# Substitutions in a minibinder against MSMEI_2347

A tryptophan, with its broad indole ring, sits on a strand of the putative oxidoreductase MSMEI_2347, in a site built largely from loops. That site was the target for a 70-residue helical minibinder. All complexes described here were modelled, and the binding outcomes were predicted from them rather than measured.

Target sequence: MTHIPMIDLNDGTKIPQLGFGVFQIPPEETASAVKAALDIGYRHIDTAEMYQNEKGVGQGVRDAGVDRSEVYITSKLNNGFHKPDDARRAFDGTLSALGFDYVDLFLIHWPLPTLYDGDFVSTWKVLEEFKNDGRARSIGVSNFQVAHLQRLADETDTVPAVNQIEVHPYFANNEVRDYGRQHGIATEAWSPIAQGKVLGDDVVTRIAEATGKSPAQVVLRWHIQRGDIVFPKSVTLQRIKDNFGLFDFELGDADFEALSALDKGEAGRIGPNPDTFDYVPE

Starting binder: LRGLDPGSALYRRALHMKPSFLDYARWYRRKNGRDVSVREAVKAFLLYMNVELSDEETERLIEAFEDLEL

Initially, binder Tyr24 and Trp27 in helix 1 and Tyr48 in helix 2 lay against target Phe277 and Tyr279. The loop after helix 2 met target Phe23, Gln195 and Arg239. Each variant was built on and compared with the template, meaning the best design so far.

## Leu61 to Phe

Binder Leu61, in helix 3, had no consistent contact with the target. The predicted effect of substituting Phe was an improvement in binding, and this variant became the template.

The new ring made no consistent contact either, leaving the gain unexplained by direct interactions. A larger hydrophobic side chain may have improved the binder's own packing.

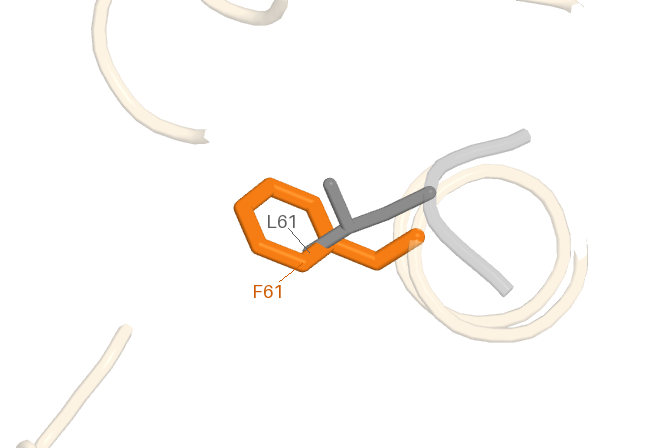
Leu61 to Phe, with the old side chain gray and the new one orange; target residues, blue in other close-ups, are too distant to appear. In every panel, a dashed line is a polar contact in that particular model; the text counts only contacts that most of the models share.

## Lys31 to His

Binder Lys31, in helix 1, formed a salt bridge with target Asp278 and a hydrogen bond to the backbone of Thr276. The change to His hurt predicted binding and was dropped.

The variant could not be placed reliably on the target. Histidine is shorter than lysine and mostly uncharged, so it probably made a poorer partner for the aspartate.

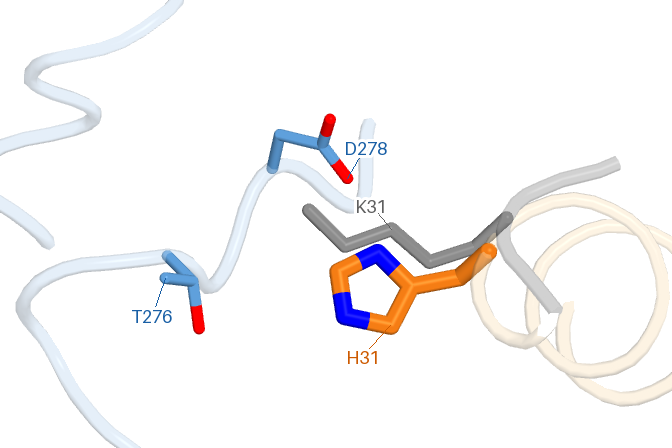
Lys31 to His, with target Thr276 and Asp278.

## Asp23 to Gly

Binder Asp23, in helix 1, touched target Pro281 and hydrogen-bonded to Tyr279 and the backbone of Glu282, close to that glutamate's like charge. Glycine here tended to worsen modelled binding, so the template kept Asp.

No dependable pose emerged. Lost contacts were one possible cause, but glycine also makes a backbone flexible and may have loosened the helix.

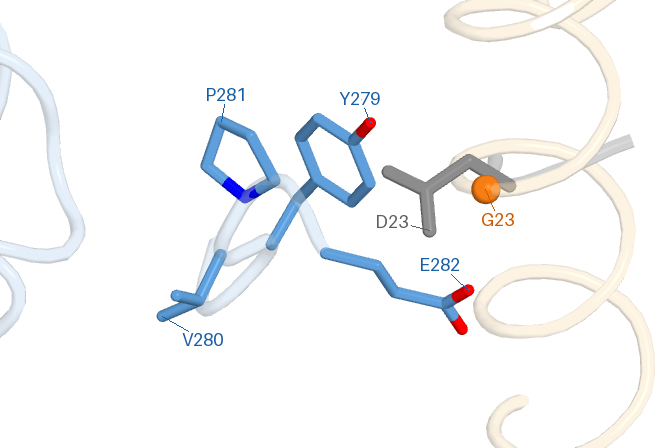
Asp23 to Gly, with target Tyr279, Val280, Pro281 and Glu282.

## Ser54 to Asp

Binder Ser54, in the loop after helix 2, had no regular partner on the target. With Asp in place, the target was predicted to be engaged far better, and the substitution joined Phe61 in the template.

Asp54 formed a salt bridge with target Arg239, and the pose shifted. Binder Arg13 left the like charge of target Lys233 to pair with Glu29 and rest against Ile25. Better charge matching at both places plausibly explained the gain.

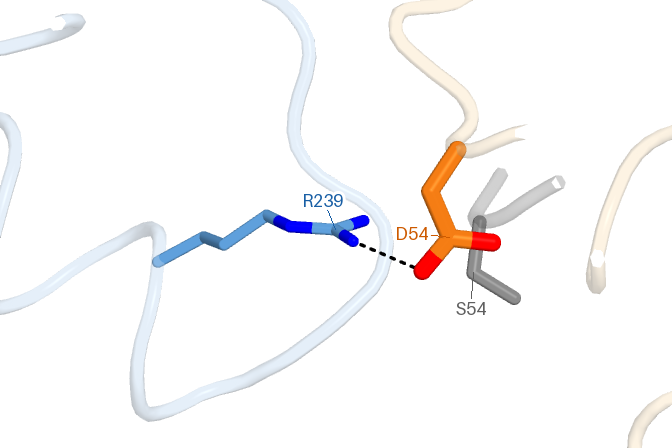
Ser54 to Asp beside target Arg239, with the old binder laid onto the new pose.

## Asp23 to Asn and Tyr48 to Phe

Binder Asp23 still bonded to target Tyr279 and Glu282, while binder Tyr48 lay against target Phe277 and Tyr279. The computed outcome of substituting Asn and Phe, respectively, was no real change in binding, and neither was kept.

Asn23 touched Tyr279 without the hydrogen bonds. Phe48 retained both aromatic partners and added target Met50. The acid and the hydroxyl thus seemed dispensable, although opposing effects could have cancelled.

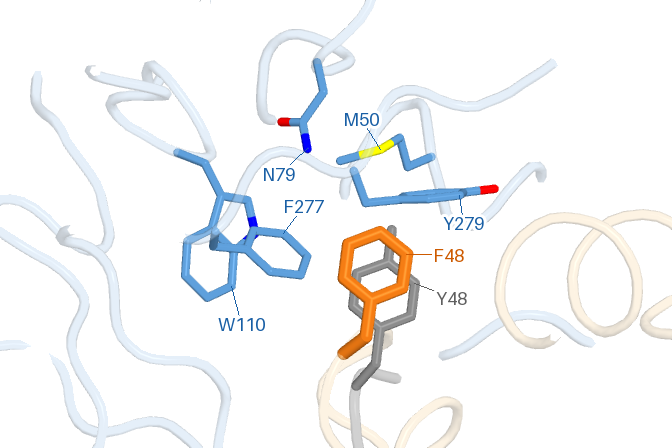
Tyr48 to Phe, with target Met50, Asn79, Trp110, Phe277 and Tyr279.

## Leu4 to Ile

Binder Leu4 lay in a loop near the amino terminus, without lasting target contact. Judged against the template, the predicted effect of Ile was neutral, and Leu stayed.

Ile4 found no partner either, so exchanging these similar side chains presumably mattered little to the interface.

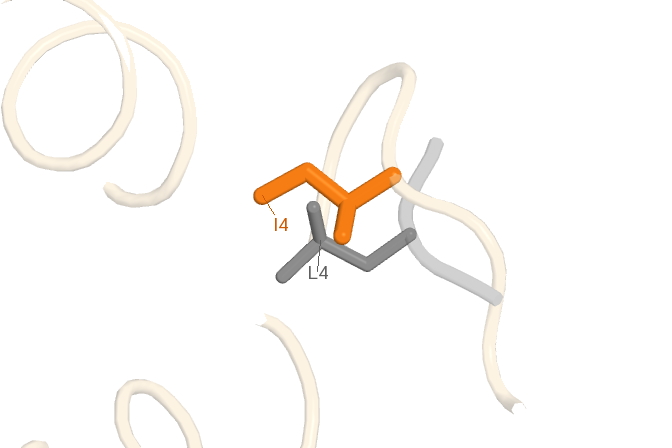
Leu4 to Ile, with no target residue near enough to draw.

## Leu46 to Phe and Leu53 to Lys

Binder Leu46, in helix 2, grazed target Gln195, and binder Leu53, in the following loop, leaned on target Val235. The paired change to Phe46 and Lys53 hurt predicted binding and was discarded.

Phe46 had no stable contact, while Lys53 traded the hydrophobic contact for a backbone hydrogen bond to Gln195. Binder Trp27, Lys31 and Met49 each lost a hydrogen bond. Either substitution could have been responsible.

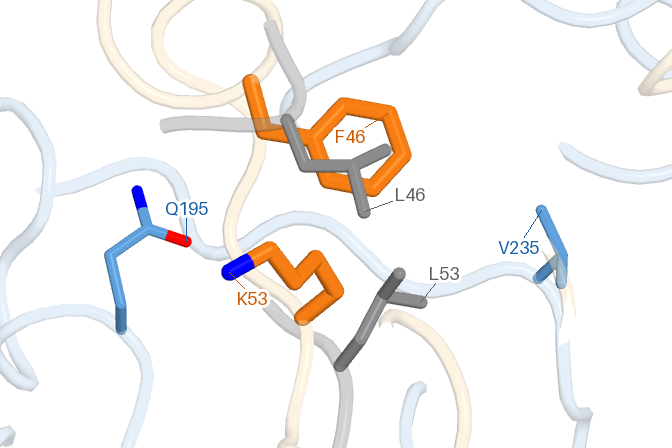
Leu53 to Lys and Leu46 to Phe, with target Gln195 and Val235.

## Val51 to Leu

Binder Val51, in the same loop, rested on target Phe23. Leucine here tended to leave modelled binding alone, so the template was unchanged.

Leu51 met the same ring, suggesting that either aliphatic side chain could supply this contact.

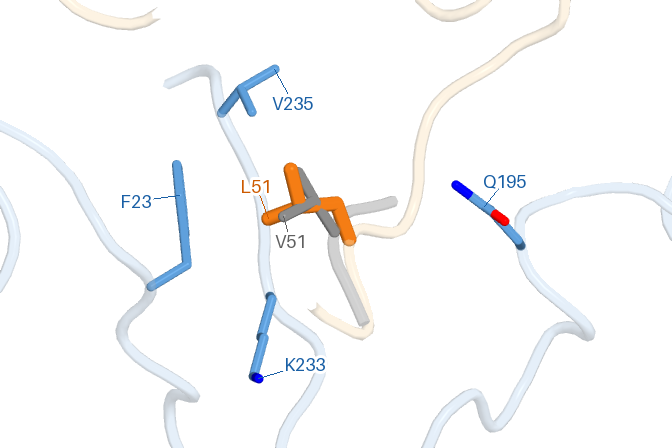
Val51 to Leu, with target Phe23, Gln195, Lys233 and Val235.

## Val42 to Phe and Leu47 to Phe

In binder helix 2, Val42 had no persistent target contact, whereas Leu47 touched target Gln195 and Ile270. With Phe at both positions, the target was engaged better in the prediction, and this variant became the template.

Phe47 kept leucine's partners and also reached target Trp190, Gly271 and Pro272, while the backbone of binder Tyr48 gained a hydrogen bond to target Trp110. The broader ring probably filled this part of the site more fully. Phe42 found no target partner, but a contribution from it could not be excluded.

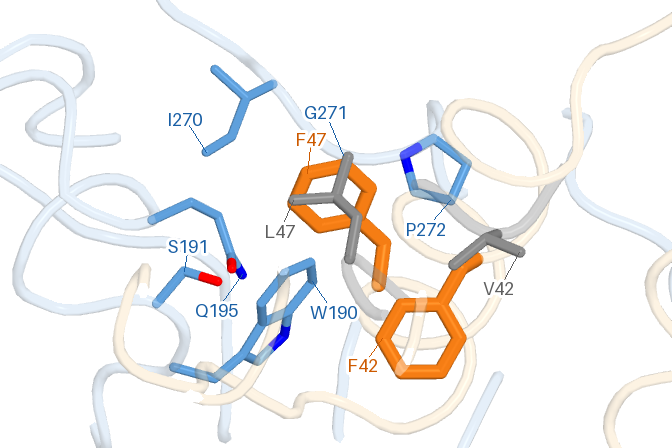
Leu47 to Phe and Val42 to Phe, with target Trp190, Gln195, Ile270, Gly271 and Pro272.

## Leu46 to Asn

Binder Leu46 still only brushed target Gln195. The predicted outcome of substituting Asn was a large loss of binding, and Leu was retained.

Asn46 brushed the same residue, but binder Phe47 lost its contact with target Trp190, binder Met17 with target Phe23, and binder Met49 with target His109. Leucine may have supported the fold that positioned these residues, a job poorly suited to a small polar side chain.

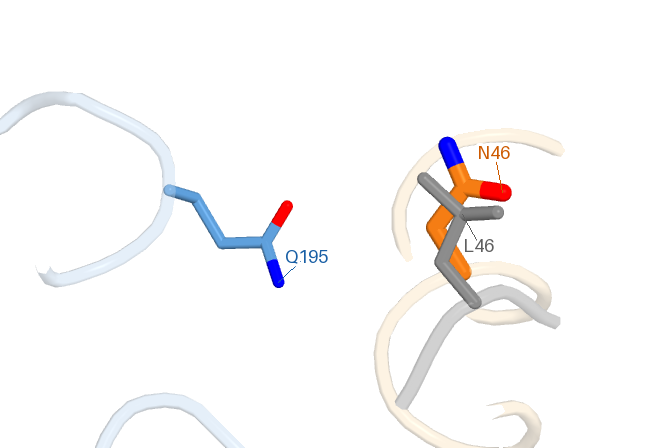
Leu46 to Asn, with target Gln195.

## Asn50 to Leu

In this template, binder loop residue Asn50 hydrogen-bonded to target Ser142, Asn143, Gln164 and Trp190, and through its backbone to Lys233. The computed effect of Leu on binding was a sharp reduction, and the template stood.

Modelling gave no trustworthy placement. Leucine resembles asparagine in size, but its side chain cannot form hydrogen bonds, so it likely left this polar cluster unsatisfied.

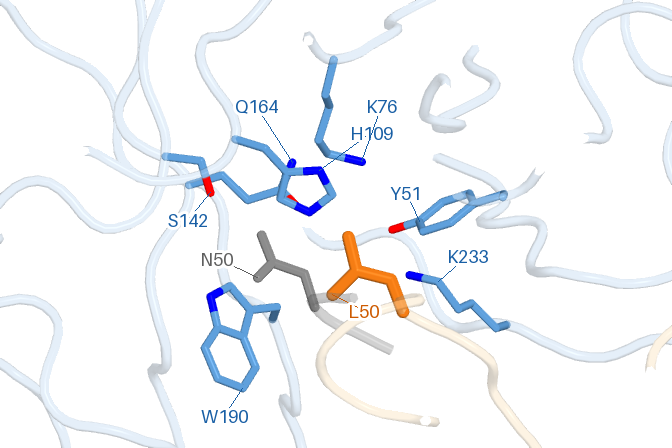
Asn50 to Leu laid onto the earlier pose, with target residues including Ser142, Gln164, Trp190 and Lys233.

## Asp23 to Leu

Binder Asp23 retained its hydrogen bonds to target Tyr279 and the Glu282 backbone. The change to Leu was neutral for predicted binding and was not adopted.

Leu23 only skimmed those residues. Because both Asn and Leu gave up the hydrogen bonds at no evident cost, the earlier loss with glycine more likely reflected a weakened helix.

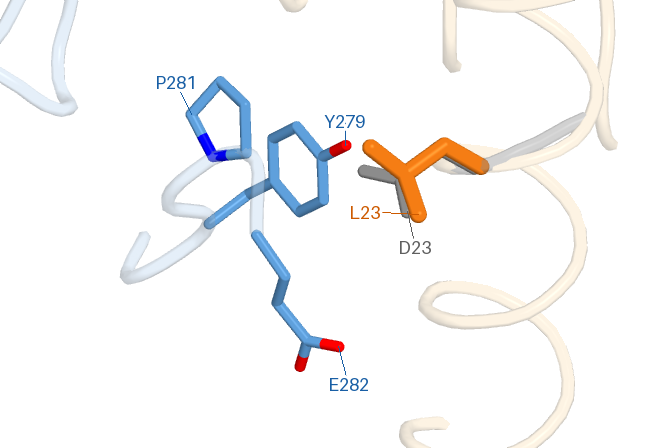
Asp23 to Leu, with target Tyr279, Pro281 and Glu282.

## Leu53 to Tyr

Binder Leu53 by now lay against target Phe23. Tyrosine here worsened modelled binding greatly and was set aside.

Tyr53 still met Phe23, so that contact did not explain the result. Elsewhere, binder Met17 parted from Phe23, Met49 from target His109, and binder Glu52 from target Pro192. The bulkier ring may have displaced the loop.

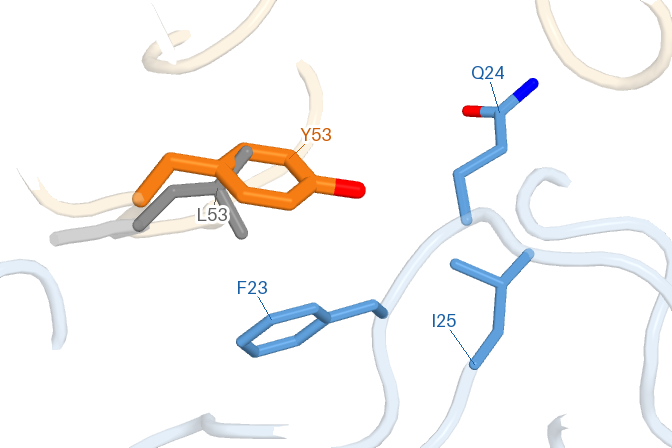
Leu53 to Tyr, with target Phe23, Gln24 and Ile25.

## Leu46 to Tyr and Leu53 to Ile

Binder Leu46 lightly touched target Gln195, and binder Leu53 sat on target Phe23. With Tyr46 and Ile53 in place, the target was predicted to be engaged far worse, so both leucines stayed.

Tyr46 merely grazed Phe23, and Ile53 only skimmed Gln195. Binder Met17, Phe47 and Met49 lost the same contacts as with Asn46. This suggested a similar disturbance, although the two substitutions' effects could not be separated.

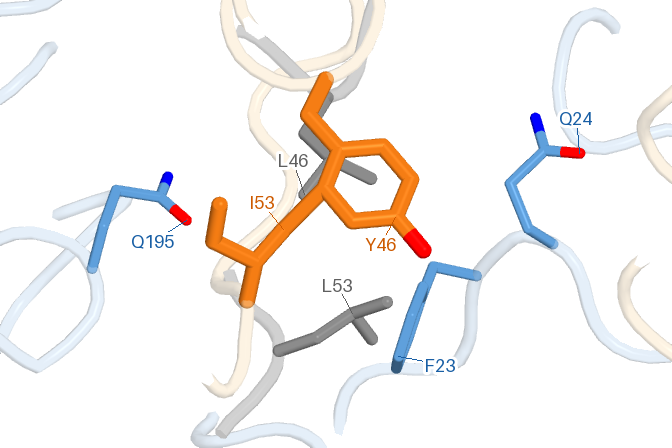
Leu53 to Ile and Leu46 to Tyr, with target Phe23, Gln24 and Gln195.

## Glu52 to Lys

Binder loop residue Glu52 nestled against target Ser191 and Pro192 and hydrogen-bonded to the backbone of Ile193, Ala194 and Gln195. The predicted outcome of substituting Lys was a severe loss of binding, and Glu remained.

The variant's pose was too uncertain to read. Consecutive backbone NH groups can cradle a carboxylate, and a positive lysine probably could not use such a site.

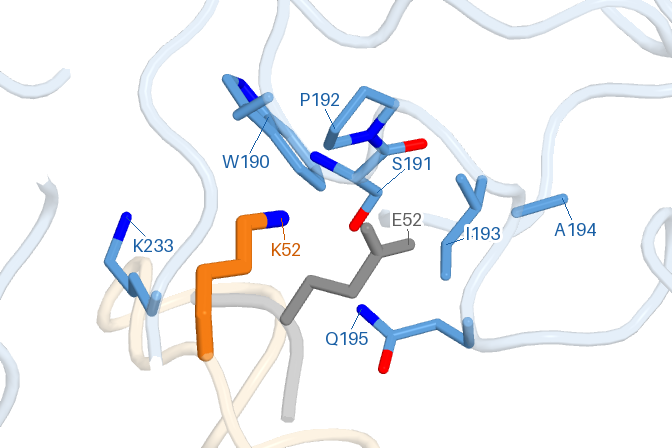
Glu52 to Lys laid onto the earlier pose, with target Trp190 through Gln195 and Lys233.

## Ser20 to His and Phe47 to Val

Binder Ser20, in helix 1, hydrogen-bonded to target Gln24, while binder Phe47 spanned target Trp190, Gln195 and Ile270 through Pro272. The joint effect of His20 and Val47 was a reduction in predicted binding, and neither was carried forward.

His20 kept the hydrogen bond and added packing against target Gln24 and Gln52. Val47 reached only Gln195 and Ile270, and binder Tyr48 lost its bond to target Trp110. Removing the ring seemed the likelier cause, though it was not tested alone.

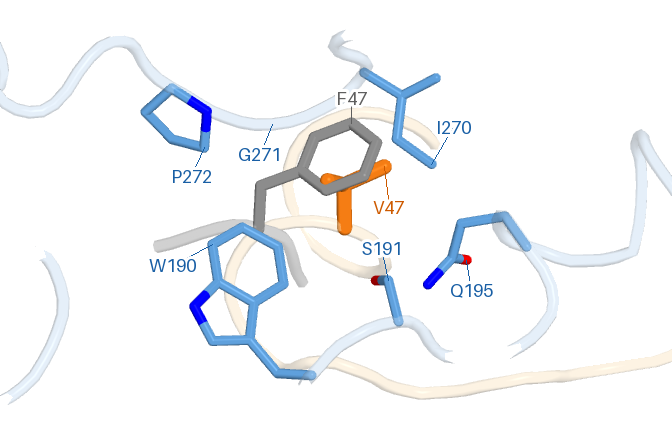
Phe47 to Val, with target Trp190, Gln195, Ile270, Gly271 and Pro272.

## The resulting design

The best design carried Val42 to Phe, Leu47 to Phe, Ser54 to Asp and Leu61 to Phe. It was predicted to bind far better than the starting binder. In its confidently modelled interface, binder Phe61 had come to rest against target Phe23.

Final binder: LRGLDPGSALYRRALHMKPSFLDYARWYRRKNGRDVSVREAFKAFLFYMNVELDDEETERFIEAFEDLEL

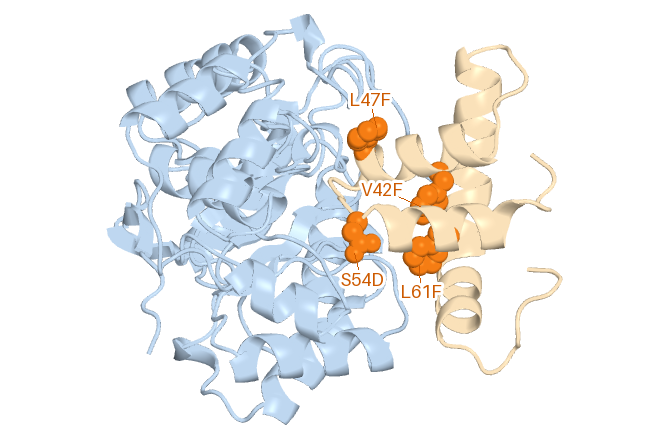
The final complex, with the target pale blue, the binder pale orange and the substituted side chains as orange spheres.

## What this target wants from a binder

The predictions favored a closely matched loop after binder helix 2. It offered an amide at position 50 for target Ser142, Asn143, Gln164 and Trp190, a carboxylate at 52 for the backbone of Ile193 through Gln195, and another at 54 for Arg239. Position 51 accepted Val or Leu against target Phe23.

Around that loop, the models favored an aromatic ring at binder position 47, introduced together with Phe42, as well as Phe at 61 and leucines at 46 and 53. Binder aromatics at 24, 27 and 48 covered target Phe277 and Tyr279, though the first two were never varied. Lysine was preferred to histidine at 31, opposite target Asp278.

The predictions argued against glycine at helical position 23, a hydrophobic side chain at 50, a positive charge at 52 and a bulky ring at 53. They also discouraged replacing binder Leu46, even though it scarcely touched the target.